User: The target is an ASCH domain-containing protein from Paeniclostridium sordellii: MKHIMHLKNDYFNLIDKNLKSIELRIYDQKRRLISVGDNIEFVNSLDAKTSILVEVTNIEIFRSFKDLIEHTDKKLLGWAHLSEDTILDKLREIYSIDDENKFGVVKITFKKIER
The starting binder is a nanobody: QVQLQESGGGLVQPGGSLRLSCAASGDLSNLIDVGWYRQSPGKQRELVATIPVNNTAKHVYSVKGRFTISRENAKNAWYLQMNSLKPEDTGVYYCHAFLRRPRSSWGQGTQVTVSS

A model of the two together, with the target as the first chain:
């Protein structure tokens, strides 16, 4: 099954260079449909004509972004140079604490599909 | 249609343990994940633990080592082992199945009360 997800240009480029291989989201209804072996088409938010196709290799669900980050190599998220606290602050600006508590969070590990 | 029935709730002292069970019946062919939610007094229903059914991925991490979800595929059942219980764990616990279609199915809930 193929899923479409949008990424900001900086993170899109990190995936393209094989520097980012983990994405995190709220475990909402759309994310619950993603299974290991599925494909994700990441679309560049800056340029909707460009996309990267990846295969999901692992799915892990956590109660909170804090727990997720504690179990994740920050380099693979694209945040090698940020502290854990800074990462959590950025996530708080994007995702509400109410949604995090209600749904939990998901760690999606993937590999780029080579031509 | 999927029907879910919880069991195992009750009154327990702080530091104690409970094991919740969920028995599922009906058409489970579209099952995506299973789990447990809770609703404490005055709060919204929140995720406690969940486990995808069609992934080969690792066990789902729920509550800092105190709660463990497990699934018994042969019996269409899943469990929540709750250890080191605290008063803030008090609430109604619901088992949940998420399906590709129709989507969510919920149990009726089982009361867990942690009180000295």
């Amino acid at each position: 099954m193929k899923h479409i997800m949008h990424l900001k240009n900086d993170y899109f480029n990190l995936i393209d260079k094989n520097l980012k291989s983990i994405e995190l989201r709220i475990y909402d209804q759309k994310r619950r449909l993603i299974s290991v072996g599925d494909n994700i088409e990441f679309v560049n938010s800056l340029d909707a004509k460009t996309s990267i196709l990846v295969e999901v290799t692992n799915i892990e669900i956590f109660r909170s972004f804090k727990d997720l980050i504690e179990h994740t190599d920050k380099k693979l998220l694209g945040w090698a140079h940020l502290s854990e606290d800074t990462i959590l602050d950025k996530l708080r600006e994007i995702y509400s604490i109410d949604d995090e508590n209600k749904f939990g969070v998901v760690k999606i590990t993937f590999k780029k599909i080579e031509r | 249609q999927v029907q879910l029935q919880e069991s195992g709730g009750g009154l327990v002292q702080p530091g104690g343990s409970l094991r919740l069970s969920c028995a599922a019946s009906g058409d489970l062919s579209n099952l995506i994940d299973v789990g447990w939610y809770r609703q404490s007094p005055g709060k919204q229903r929140e995720l406690v633990a969940t486990i995808p059914v069609n992934n080969t991925a690792k066990h789902v991490y729920s509550v800092k080592g105190r709660f463990t979800i497990s699934r018994e595929n042969a019996k269409n059942a899943w469990y929540l082992q709750m250890n080191s219980l605290k008063p803030e764990d008090t609430g109604v616990y619901y088992c949940h199945a998420f399906l590709r279609r129709p989507r969510s199915s919920w149990g009726q809930g089982t009361q867990v009360t942690v009180s000295s």
Numbering sequentially along each chain, where do they meet?

Advisor: All structures and outcomes here are computed, not measured. The nanobody covers the target's helical Gln29 and Arg32, loop residues Tyr27 and Arg63, and a strand carrying Ile61, using both its CDR loops and its framework.

User: Binder Ile32 grazes target Arg32 and Leu33, Asn54 hydrogen-bonds to target Ser35, and Phe98 rests on target Gln29 and Arg32. Which way does affinity move with Ile32Arg, Asn54Leu and Phe98Val?

Advisor: Sharply downward, by prediction. No reliable pose emerges, so the cause is uncertain, though a new arginine near target Arg32 could be repelled.

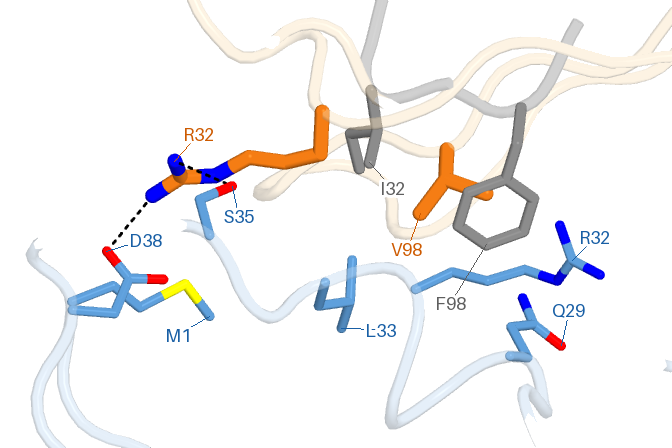
Ile32Arg and Phe98Val near target Gln29, Arg32 and Leu33, with old side chains gray, new ones orange and target residues blue. Dashes in these pictures mark polar contacts in a single prediction; some don't hold up in repeat predictions, and the text doesn't count them.

User: Back on the starting design, Thr56 brushes target Val36, while Pro102 and Ser104 lack steady partners. Is a variant with Thr56Val, Phe98Met, Pro102Asp and Ser104Glu worth synthesizing for tighter binding?

Advisor: Likely yes: predicted binding is far stronger, making this the best design so far. The pose shifts. Met98 keeps phenylalanine's contacts and adds target Phe103, Glu104 forms a salt bridge with target Lys102, and binder Tyr37 bonds to that lysine's backbone. Val56 and Asp102 touch little. Flexible packing and charge pairing plausibly help, but neither is isolated.

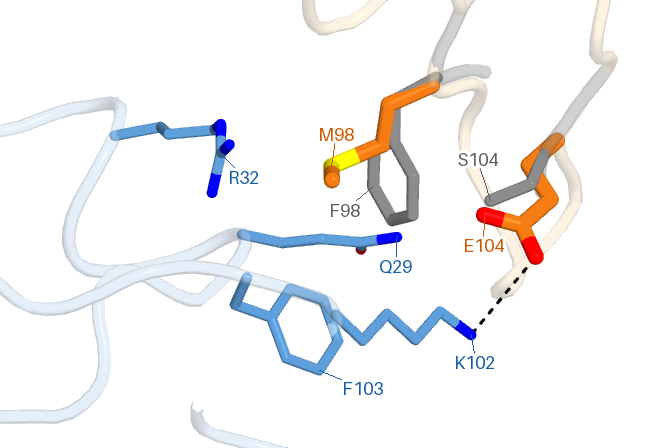
Phe98Met and Ser104Glu near target Gln29, Arg32, Lys102 and Phe103, with the old binder laid onto the new pose.

User: Keeping those changes, binder Asp33 salt-bridges target Arg32, Pro52 and Met98 lean on it, and Asp102 skims target Gln29. With Asp33Gln, Pro52Trp, Met98His and Asp102Tyr, does it hold on as well?

Advisor: No, its predicted hold is much weaker, with no trustworthy pose. Lost charge pairing and added bulk around target Arg32 are both possible causes.

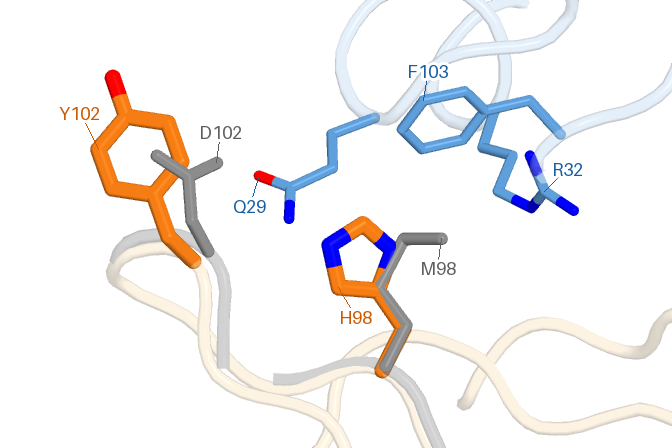
Met98His and Asp102Tyr laid onto the earlier pose, near target Gln29, Arg32 and Phe103.

User: Binder Asn55 hydrogen-bonds to target Ser35 and the backbone of target Arg32 and Ile34. Lys58 lies against target Ile59 and Ile61, and His59 grazes the latter. Would Asn55Ile, Lys58Arg, His59Ser and Asp102Asn change binding?

Advisor: Yes, it is predicted to be far weaker. The pose is unresolved, though isoleucine's side chain cannot make asparagine's hydrogen bonds.

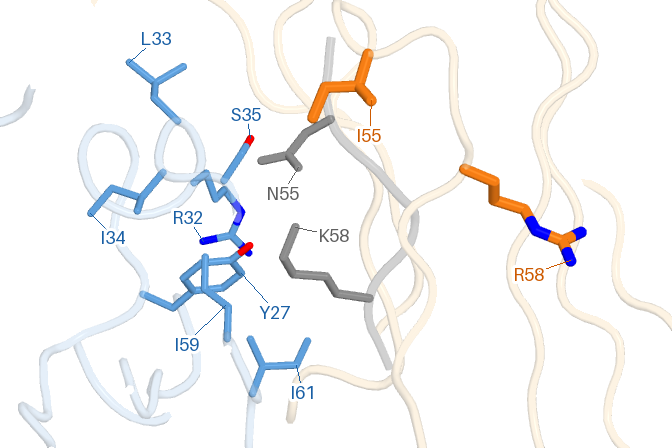
Asn55Ile and Lys58Arg laid onto the earlier pose, near target Arg32, Ile34, Ser35 and Ile61.

User: Binder Met98 sits against target Phe103, and Glu104 pairs with target Lys102. Where does affinity go with Lys58Ile, His59Leu, Met98Tyr and Glu104Trp?

Advisor: Essentially nowhere in the predictions, so these are not kept. Tyr98 retains methionine's partners, Ile58 still meets target Ile61, and Trp104 lies on target Lys102 and Phe103. Binder Asp102 takes over the salt bridge, perhaps compensating for the lost glutamate.

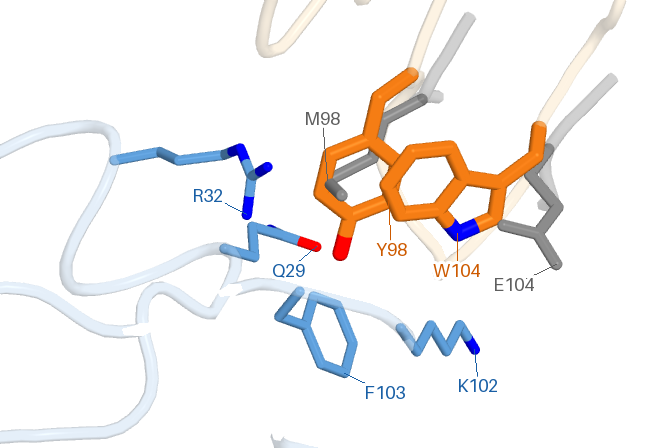
Met98Tyr and Glu104Trp near target Gln29, Arg32, Lys102 and Phe103.

User: Binder Leu99's backbone bonds to target Gln29, while Asp33 and Met98 contact target Arg32. Is Asp33Glu with Met98Leu, Leu99Val and Asp102Lys worth making?

Advisor: No, it is expected to bind much worse. Without a dependable pose there is no clear explanation, but preserving the acid at binder position 33 is not enough here.

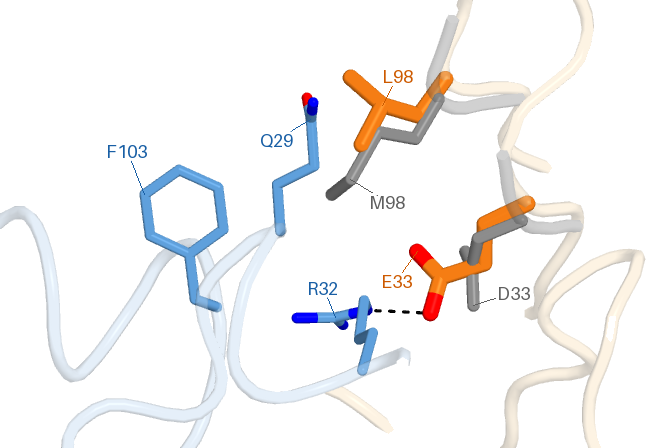
Met98Leu and Asp33Glu near target Gln29, Arg32 and Phe103.

User: Binder Thr50 lightly touches target Tyr27, Arg32 and Ile61, with Asn55 bonded nearby. Does the grip survive Thr50Lys, Asn55Leu and His59Gly?

Advisor: No, the modelled grip is far poorer, and the binder cannot be placed confidently. Lys50 could bring positive charge near target Arg32, while Leu55 gives up a polar side chain.

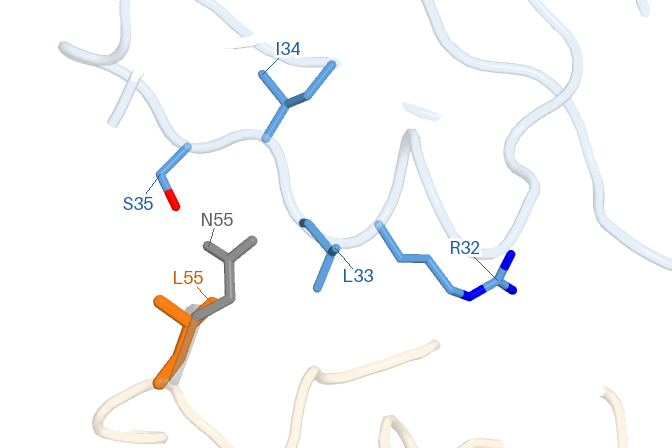
Asn55Leu laid onto the earlier pose, near target Arg32, Ile34 and Ser35.

User: Binder Ile32 rests on target Gln29, and Pro52 on target Arg32. Would Ile32Tyr, Pro52Val and Asp102Lys make a difference?

Advisor: Yes, predicted binding is weaker. The new residues keep the same partners, but binder Tyr37 loses its hydrogen bond to target Arg32, while Thr50 gains one. That rearrangement may be a poor trade.

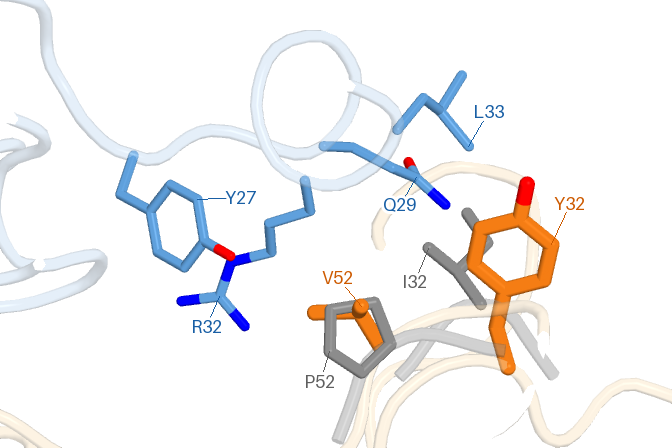
Ile32Tyr and Pro52Val near target Tyr27, Gln29, Arg32 and Leu33.

User: Binder Ile32 and Leu99 contact target Gln29, and Asp33 pairs with target Arg32. Which way does affinity move with Ile32Thr, Asp33Val and Leu99Asn?

Advisor: Downward, in the predictions. Thr32 hydrogen-bonds to target Gln29 and Asn99 keeps the backbone bond. Val33, however, only packs against target Arg32, which also loses binder Tyr37 and Met98. The extra polar contact probably cannot offset these losses.

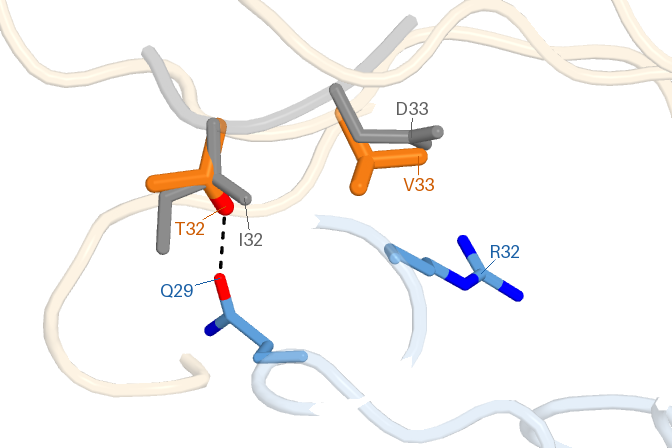
Ile32Thr and Asp33Val near target Gln29 and Arg32.

User: Besides Asp33's salt bridge, binder His59 and Asp102 make only glancing contacts. Should I synthesize Asp33Thr with His59Asn and Asp102Gly?

Advisor: No, predicted binding is far worse. The pose shifts, and Thr33 touches target Tyr27 and hydrogen-bonds to target Arg32. A neutral hydroxyl may be a poor substitute for a charge, and packing on target Asn101 and Lys102 also disappears.

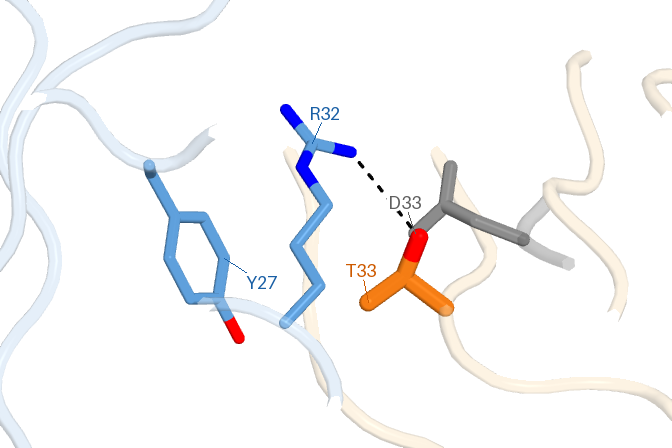
Asp33Thr near target Tyr27 and Arg32.

User: Binder Asp33 and Asn55 both bond to target Arg32, and Asp102 brushes target Gln29. With Asp33Ile, Asn55Arg and Asp102Ala, does the binder hold as well?

Advisor: No, much less well by prediction. Arg55 reaches a salt bridge with target Asp38, and Ile33 lies on target Arg32 and Leu33. The original bridge is gone, as is binder Tyr37's hold on target Lys102, and those losses may outweigh the new pairing.

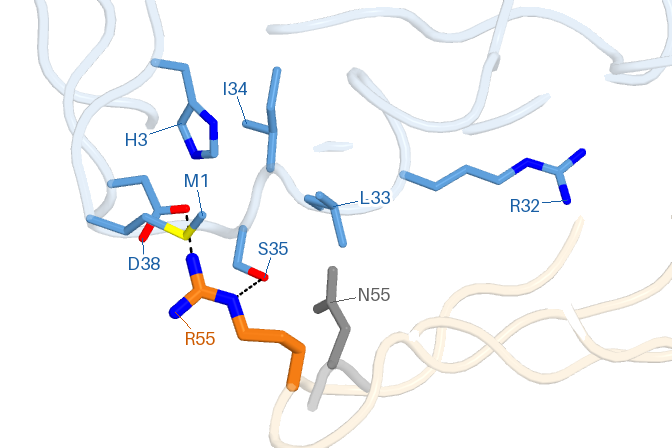
Asn55Arg near target Met1, Ser35 and Asp38.

User: Binder Asp33, Thr50 and Asn55 all border target Arg32. Would Asp33Glu, Thr50Ile and Asn55Tyr alter binding?

Advisor: Yes, computed binding is far weaker. Glu33 keeps the salt bridge and Ile50 packs against target Tyr27 and Arg32, but Tyr55 finds no steady partner. Binder Tyr37 again leaves target Lys102, suggesting that the larger side chains unsettle the fit.

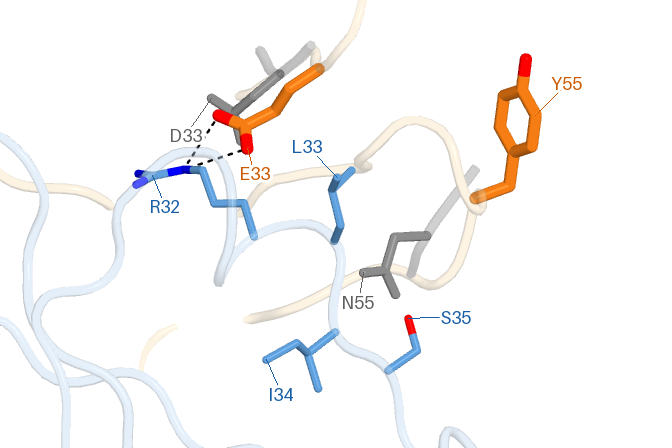
Asn55Tyr and Asp33Glu near target Arg32, Ile34 and Ser35.

User: Binder Ile32 meets target Gln29, and Asn55 bonds to target Ser35. Where does affinity go with Ile32Leu, Asn55Leu, His59Tyr and Asp102Asn?

Advisor: Steeply downward in the predictions, with no credible pose. Every variant replacing Asn55 so far fares badly, though always alongside other substitutions.

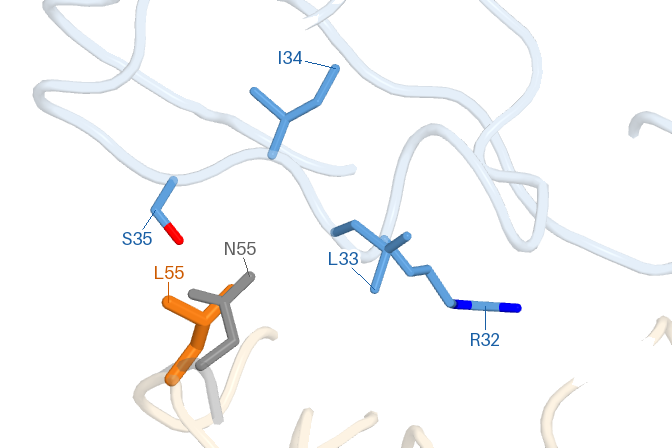
Asn55Leu near target Arg32, Ile34 and Ser35.

User: Binder Ile32, Asp33 and Met98 together cover target Gln29 and Arg32. Is Ile32Pro with Asp33Ser, Met98Phe and Asp102Asn worth making?

Advisor: No, it is expected to bind far worse. Pro32 and Ser33 hardly reach their partners, and Phe98 keeps target Arg32 and Phe103 but loses Gln29. Thinner coverage of this helix and the missing salt bridge are likely reasons.

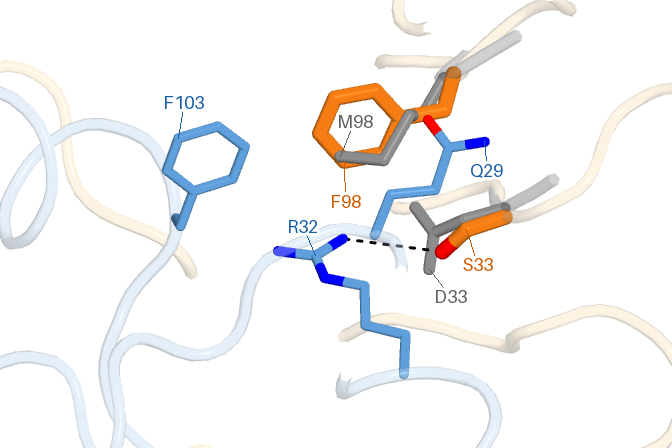
Met98Phe and Asp33Ser near target Gln29, Arg32 and Phe103.

User: Binder Pro52 leans on target Arg32, Lys58 lies along target Ile59 and Ile61, and Asp102 skims target Gln29. Does the hold stay as good with Pro52Asn, Lys58Arg and Asp102His?

Advisor: Yes, and it is predicted to be better, so this becomes the best design so far. Arg58 keeps lysine's packing and adds hydrogen bonds to target Tyr27 and the Ile34 backbone. His102 rests on target Gln29 and bonds to it through the backbone, while Asn52 touches little. The new bonds may explain the gain, although Lys58Arg also appears in an earlier, much weaker variant. Binder Asn55 loses its hydrogen bonds, so they seem dispensable here.

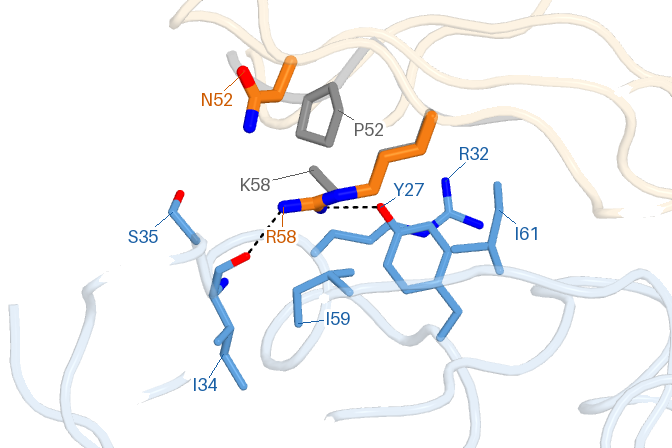
Lys58Arg and Pro52Asn near target Tyr27, Ile34, Ser35, Ile59 and Ile61.

User: In that design, binder Asp33 and Met98 still engage target Arg32, Asn52 grazes it, and Arg103 brushes target Gln29. Would Asp33Glu, Asn52Tyr, Met98Gln and Arg103Phe change binding?

Advisor: Yes, predicted binding is much weaker. The binder adopts a different pose, with Glu33 pairing with target Lys30, Tyr52 on target His6, and Gln98 scarcely engaged. Changing several neighbors of target Arg32 together may undo the original fit.

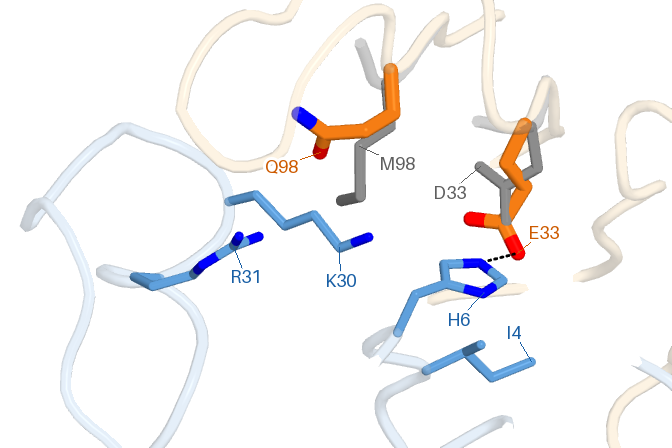
Asp33Glu and Met98Gln near target His6, Lys30 and Arg31, with the old binder laid onto the new pose.

User: Which design is best overall?

Advisor: The one carrying Pro52Asn, Thr56Val, Lys58Arg, Phe98Met, Pro102His and Ser104Glu, predicted to bind far better than the start: QVQLQESGGGLVQPGGSLRLSCAASGDLSNLIDVGWYRQSPGKQRELVATINVNNVARHVYSVKGRFTISRENAKNAWYLQMNSLKPEDTGVYYCHAMLRRHRESWGQGTQVTVSS

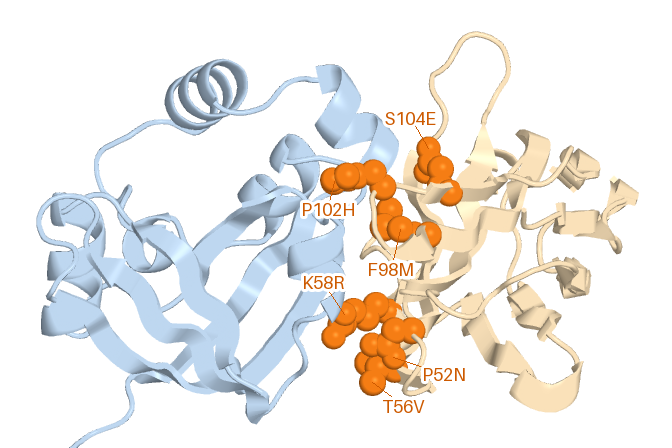
The final complex, with the target pale blue, the binder pale orange and side chains that differ from the start as orange spheres.

User: What does this target want from a binder?

Advisor: The predictions favor surrounding target Arg32 with a short acid at binder position 33, a hydrogen bond from Tyr37, and methionine at 98, where tyrosine also seems tolerated. Target Gln29 suits packing from binder Ile32 and backbone bonds from Leu99 and His102. Arginine at binder position 58 can lie over target Ile59 and Ile61 while bonding to target Tyr27. Target Lys102 accepts a nearby acid, here binder Glu104. The framework contributes too, with binder Glu46 pairing with target Arg63 and binder Tyr61 making a backbone bond to target Ile61.

They disfavor replacing binder Asp33, even with glutamate, swapping out Ile32, or putting large or hydrophobic residues in place of Asn55. Because the substitutions come in groups, these preferences remain inferences.